The target is a phage gp6-like head-tail connector protein from an unclassified Microbacterium, and the sequence shown may be a single domain of it.

Target sequence: MITLADLKAYLDIESTKDDPFIGACAATADALLGAYVGDAVVPEVILERAALEVGAELFIRRATRGANAGQIGTLEGPTFRTARDPLTGVYAMLAPFVGPGVA

The starting binder is a 90-residue minibinder: SREELRRRLEEIEREAERIYEAEERGEDTSLAFERAASQLEEIEEEIRGEMSARAQEAVRILEKGAEASEDRLFYLFDVILIIRAVLNRQ

The target's site is mainly helical, with a largely nonpolar stretch running through Phe21, Ala24, Ala27, Thr28, Ala31 and Leu32, and charges at Asp30, Arg62 and Arg65. The binder meets it with helices 1, 3 and 4. Every structure and binding outcome here comes from computation, not experiment. Each trial is compared with the baseline, the best design so far.

## Trial 1

F77L+I82R is predicted to be severely damaging. In the baseline's helix 4, Phe77 rests on target Thr82, and Ile82 on target Thr28 and Ala31. The variant cannot be placed reliably, so its contacts are unknown. A long, charged arginine plausibly fits that shallow surface badly, though Leu77 may contribute.

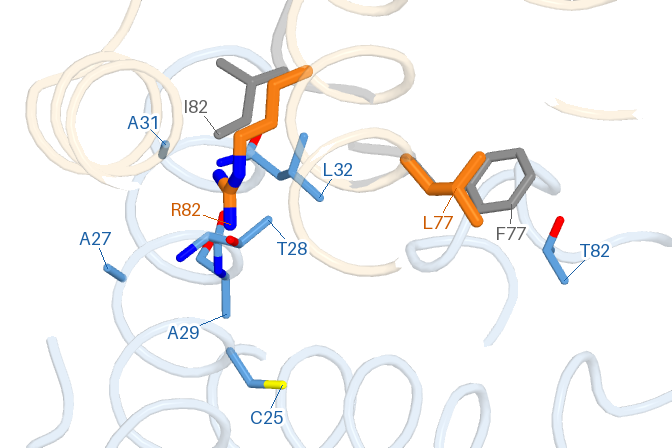
I82R and F77L, laid onto the baseline's pose near target Thr28, Ala31 and Thr82, with old side chains gray, new ones orange and target residues blue. Only one of the repeated predictions is pictured each time, with dashes for its possible hydrogen bonds; a bond that most other predictions lack is treated as absent in the text.

## Trial 2

With E21T+A58V, predicted affinity holds steady. In binder helix 3, Val58 keeps alanine's contact with target Ala27 and adds Ala31, but binder Ile61 loses target Ala24, perhaps offsetting the gain. Binder Thr21 only grazes target Phe80. The baseline stays.

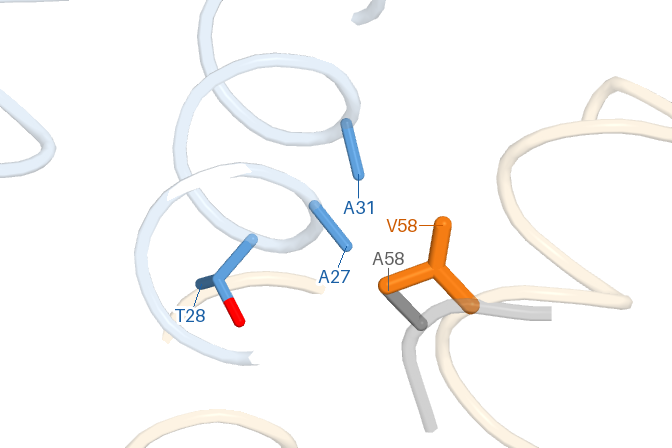
A58V beside target Ala27, Thr28 and Ala31.

## Trial 3

Predicted affinity falls sharply with E17M+A58N. Binder Asn58 hydrogen-bonds to target Asp30 and the Ala27 backbone, while binder Met17 settles against target Phe80. However, the pose shifts, and binder Glu24, Ile61 and Phe77 lose contacts. The new bonds may come at the expense of the wider fit.

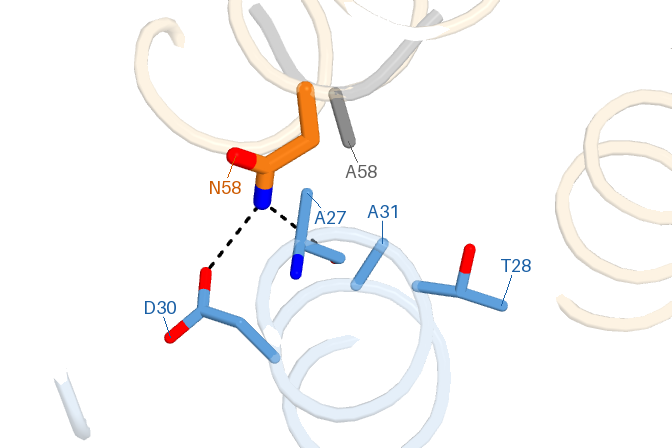
A58N with target Ala27, Thr28, Asp30 and Ala31.

## Trial 4

R54N+L81I is predicted to be harmful. Binder position 54 trades its salt bridge with target Asp30 for a hydrogen bond, and binder Ile81 touches target Leu32 and Pro86 as leucine did. The pose moves, pairing binder Glu13 and Glu17 with target Arg84 but separating binder Phe77 from target Thr82. Either replacement could be responsible.

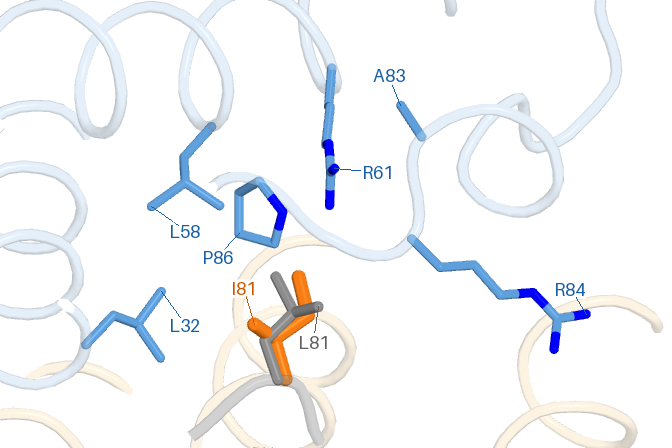
L81I near target Leu32 and Pro86.

## Trial 5

E24V+L62Y+R84I brings a steep fall in predicted affinity. No trustworthy pose emerges. Valine cannot make binder Glu24's salt bridge with target Arg65, and a bulky tyrosine may not fit where binder Leu62 skimmed target Ala24 and Thr28. Binder Arg84 had little contact to lose.

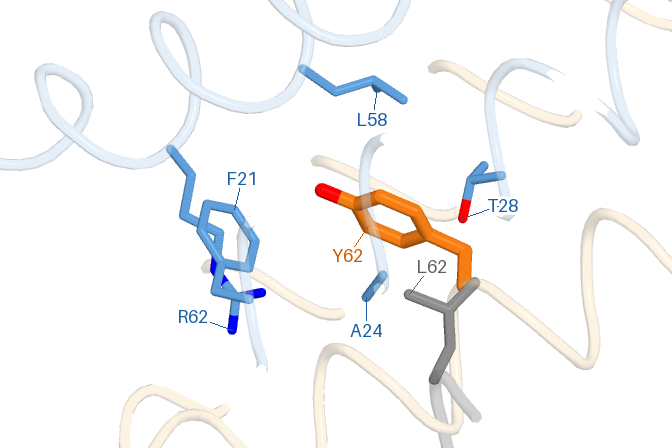
L62Y near target Phe21, Ala24 and Thr28.

## Trial 6

E57K+I82V is predicted to be helpful. Binder Val82, one carbon smaller than isoleucine, keeps target Ala31 and releases Thr28. Binder Phe77 gains target Arg65, while binder Glu23 and Glu24 lose their salt bridges to it. Valine may let the helices sit more comfortably, although binder Lys57, with no lasting contact, could help through charge. Both replacements enter the baseline.

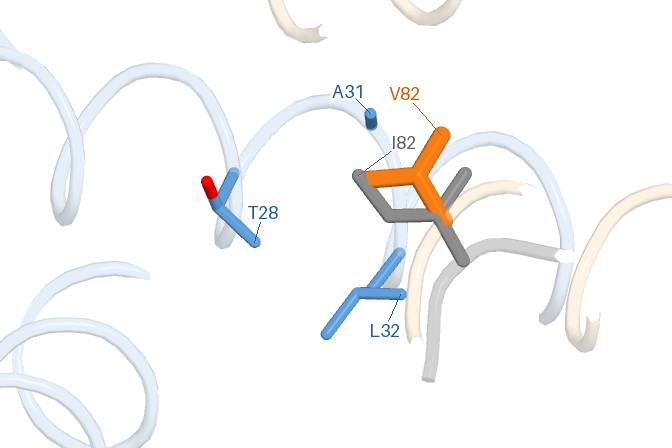
I82V facing target Thr28, Ala31 and Leu32.

## Trial 7

For E13D+Y75F+D78T, the prediction is a large loss of affinity. Without its hydroxyl, binder residue 75 cannot hydrogen-bond to the backbone of target Phe21, and it also leaves target Ala24. Binder Thr78 still touches target Thr28, and binder Asp13 pairs with target Arg84. The pose shifts, pulling binder Phe74 and Phe77 off target Arg65. The tyrosine may be an anchor, but it is not tested alone.

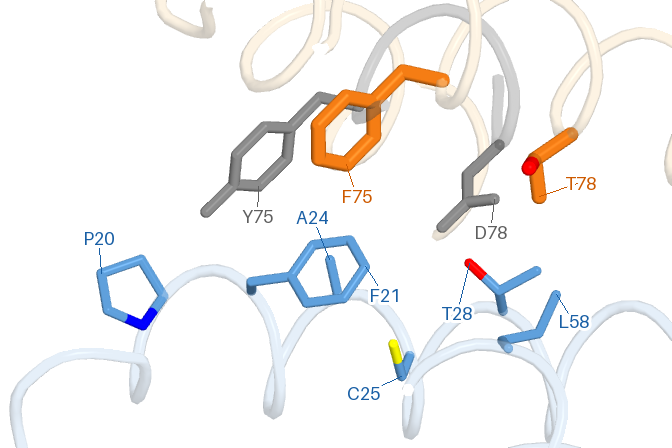
Y75F and D78T near target Phe21, Ala24 and Thr28.

## Trial 8

A55I+A58Q is predicted to be very damaging. Binder Gln58 still touches target Ala27, and binder Ile55 only brushes target Ala35. Meanwhile binder Arg54, Ile61 and Val82 lose their packing on target Asp30, Ala24 and Ala31, respectively. Larger side chains in place of these alanines probably prop the helices apart.

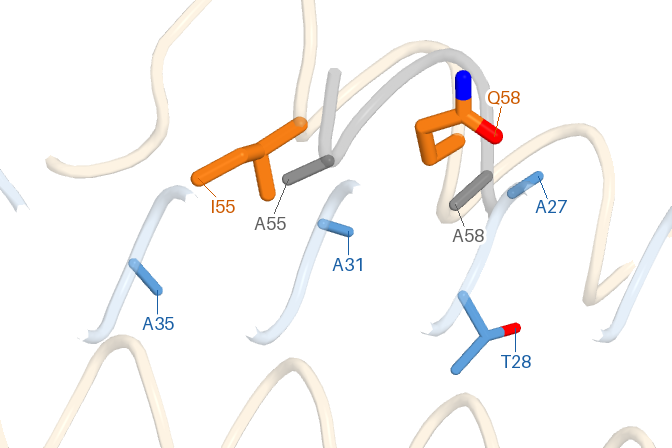
A58Q and A55I opposite target Ala27, Ala31 and Ala35.

## Trial 9

Predicted affinity rises with L62N+F74H+D78L. Binder Asp78 touched only target Thr28, whereas Leu78 nestles among target Phe21, Ala24, Cys25, Thr28 and Leu58, a mostly nonpolar pocket that should suit leucine better than a carboxylate. Binder Asn62 turns a glancing contact into a hydrogen bond with target Thr28. Binder His74 keeps phenylalanine's contacts with target Phe21, Arg62 and Arg65. All three are carried forward.

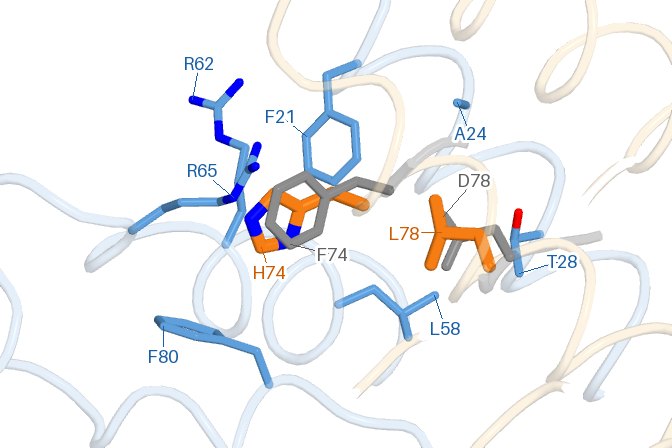
D78L and F74H among target Phe21, Ala24, Thr28, Leu58, Arg62 and Arg65.

## Trial 10

E13D+N62R+R89L lowers predicted affinity. Binder Arg62 gives up the hydrogen bond to target Thr28 and finds no stable partner. Binder Leu89 still lies against target Ala35 but cannot bond to its backbone as arginine did. A new hydrogen bond from binder Asp13 to target Thr82 apparently does not compensate.

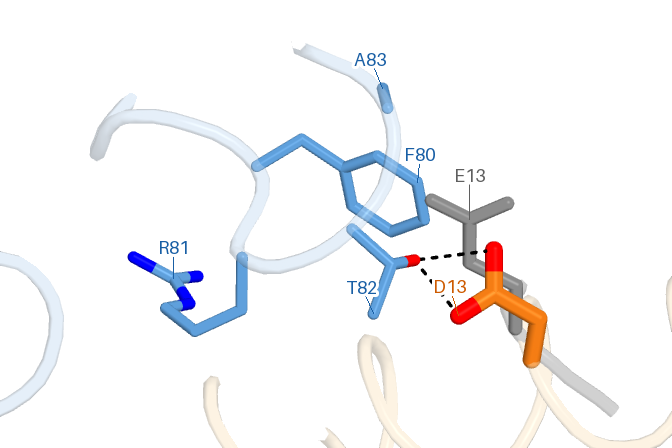
E13D near target Arg81 and Thr82.

## Trial 11

N62L+H74F is predicted to be harmful. Binder Leu62 touches target Ala24 instead of bonding to Thr28, and binder Phe74 adds target Phe80. Binder Leu78 loses target Cys25, and binder Arg54 loses its salt bridge. Because this restores two starting residues while keeping Leu78, it suggests that binder Asn62, His74 or both contribute in their own right.

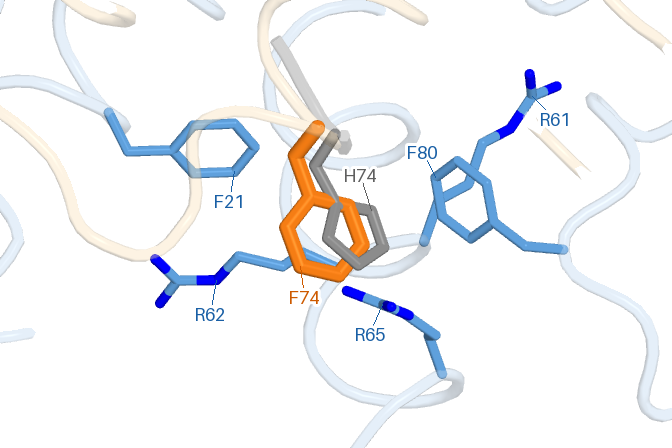
H74F among target Phe21, Arg62, Arg65 and Phe80.

## Trial 12

L73W+R89Y is predicted to be harmless. Near the end of binder helix 4, Tyr89 lacks arginine's bond to the backbone of target Ala35, but lies against target Ala35, Tyr36 and Leu87 and hydrogen-bonds to Tyr91. Binder Trp73 stays out of the interface. The broader contact brings no clear gain, so neither replacement is kept.

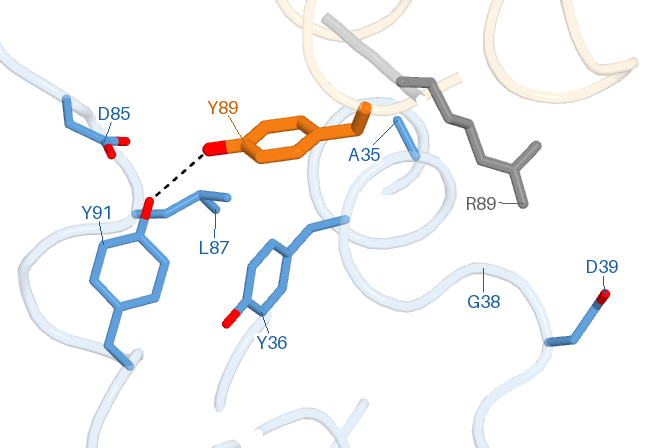
R89Y with target Ala35, Tyr36, Leu87 and Tyr91.

## Trial 13

Under E17L+E23D+A58L, predicted affinity falls a long way. Binder positions 17 and 23 have no lasting target contact before or after. Binder Leu58 spreads across target Ala27, Thr28 and Ala31, while binder Ile61 loses target Ala24 and binder Leu78 loses target Cys25. Crowding is the likely cause: valine was tolerated at position 58, but every variant with asparagine, glutamine or leucine there fares badly.

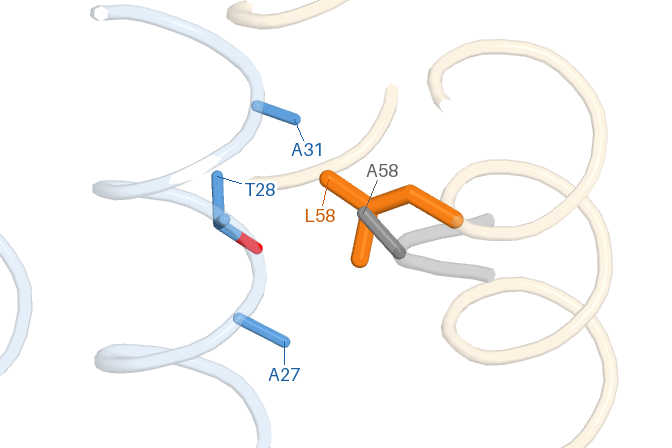
A58L against target Ala27, Thr28 and Ala31.

## Trial 14

A32S+F77M leaves predicted affinity about level. Binder Ser32, in helix 2, is away from the interface. Binder Met77 reaches target Phe80, where phenylalanine had no persistent contact in this baseline, and the salt bridge between binder Arg54 and target Asp30 lapses. Position 77 seems not to require a ring. The baseline stands.

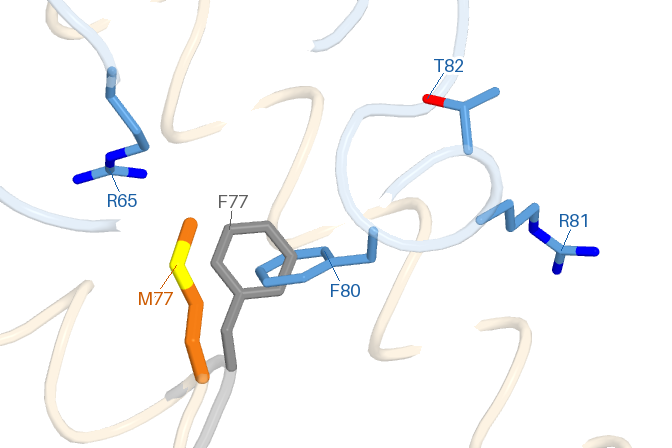
F77M near target Arg65 and Phe80.

## Trial 15

E17V+Y20F is predicted to be tolerated. In binder helix 1, Val17 picks up target Pro78, while Phe20 keeps tyrosine's contact with target Arg65 and adds Ala69. Binder Arg54 again loses its salt bridge. The hydroxyl at position 20 looks dispensable, but the pair offers no advantage and is dropped.

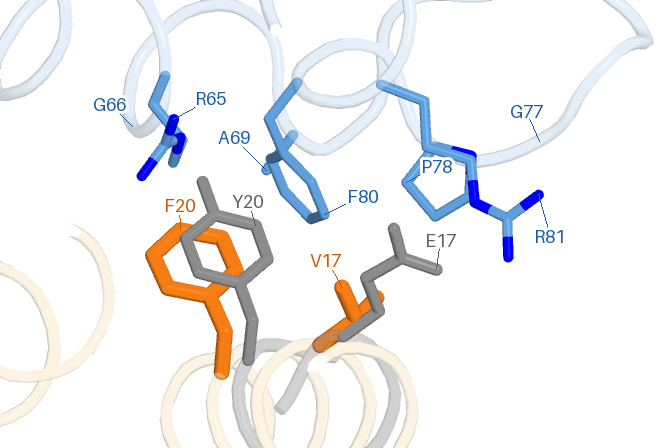
Y20F and E17V near target Arg65, Ala69 and Pro78.

## Trial 16

Y20L+L81D is predicted to be advantageous. Binder Leu20 stays on target Arg65 and adds Gly66, perhaps because a smaller side chain can approach that helix more closely. Binder Asp81 touches target Leu32, where leucine touched Pro86. Aspartate might suit the nearby target Arg61, but no salt bridge appears, so the contacts leave its role unexplained. Both replacements join the baseline.

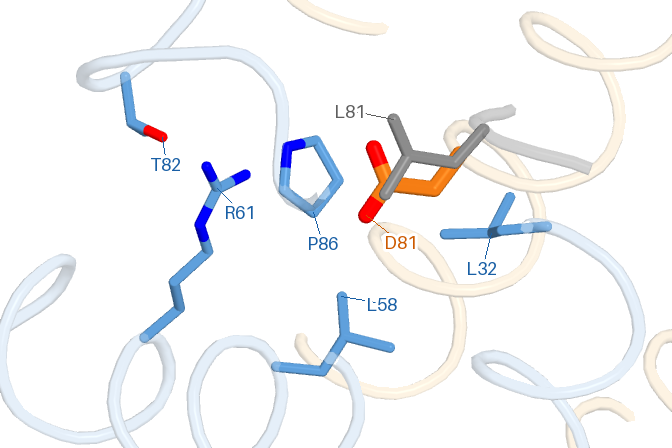
L81D among target Leu32, Arg61 and Pro86.

## Trial 17

Predicted affinity barely moves with E24Q+I83V. Binder Gln24 hydrogen-bonds to the backbone of target Gly66, which glutamate simply rested against, and binder position 83 remains out of contact. An exposed hydrogen bond may gain little over bonding to water. Neither replacement is adopted.

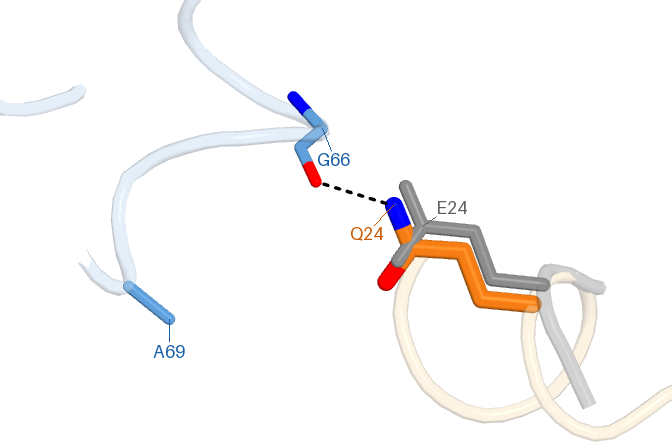
E24Q beside target Gly66 and Ala69.

## Trial 18

S30T+R54S is predicted to be neutral. Binder Ser54 is too short to replace arginine's salt bridge and only skims target Asp30 and Ala31. Binder Tyr75 gains target Pro20, and binder Thr30 makes no lasting contact. The salt bridge appears expendable, so its loss may not explain trial 4. The baseline is unchanged.

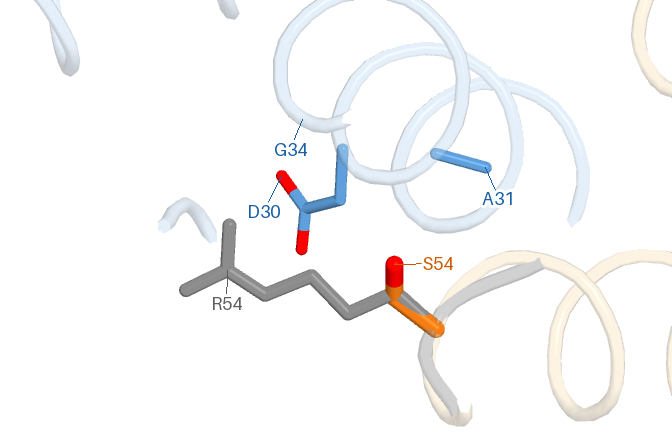
R54S near target Asp30, Ala31 and Gly34.

## The best design

The best design comes from trial 16 and carries Y20L+E57K+L62N+F74H+D78L+L81D+I82V. Its predicted binding is far better than the starting binder's, and its interface is modelled with confidence.

Final sequence: SREELRRRLEEIEREAERILEAEERGEDTSLAFERAASQLEEIEEEIRGEMSARAQKAVRINEKGAEASEDRLHYLFLVIDVIRAVLNRQ

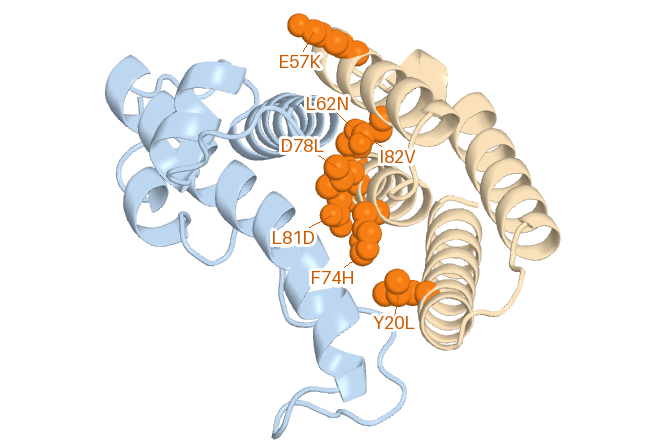
The final complex, with the target pale blue, the binder pale orange and side chains that differ from the start as orange spheres.

## What this target wants

The predictions favor a close fit between binder helices 3 and 4 and the target helix running from Phe21 to Ala35. Since replacements came in groups, individual preferences are inferences.

At the center, they favor leucine at binder position 78, filling the pocket around target Phe21, Cys25 and Leu58. Beside it, binder Tyr75 and Asn62 supply hydrogen bonds to the target's Phe21 backbone and Thr28, and binder His74 lies against target Phe21 and Arg62, which pairs with binder Asp71. Compact nonpolar side chains suit the target's alanines: binder Ala58 on Ala27, Ile61 on Ala24 and Val82 on Ala31. Binder Leu20, on target Arg65 and Gly66, is favored together with binder Asp81.

There is more freedom at the margins, where binder Gln24, Ser54, Met77 and Tyr89 are each tolerated in the combinations tried. The predictions disfavor anything larger than valine at binder position 58, arginine at 82, tyrosine or arginine at 62, and probably removal of the Tyr75 hydroxyl. Extra contacts tend to bring no predicted benefit when they disturb the close packing of the helices.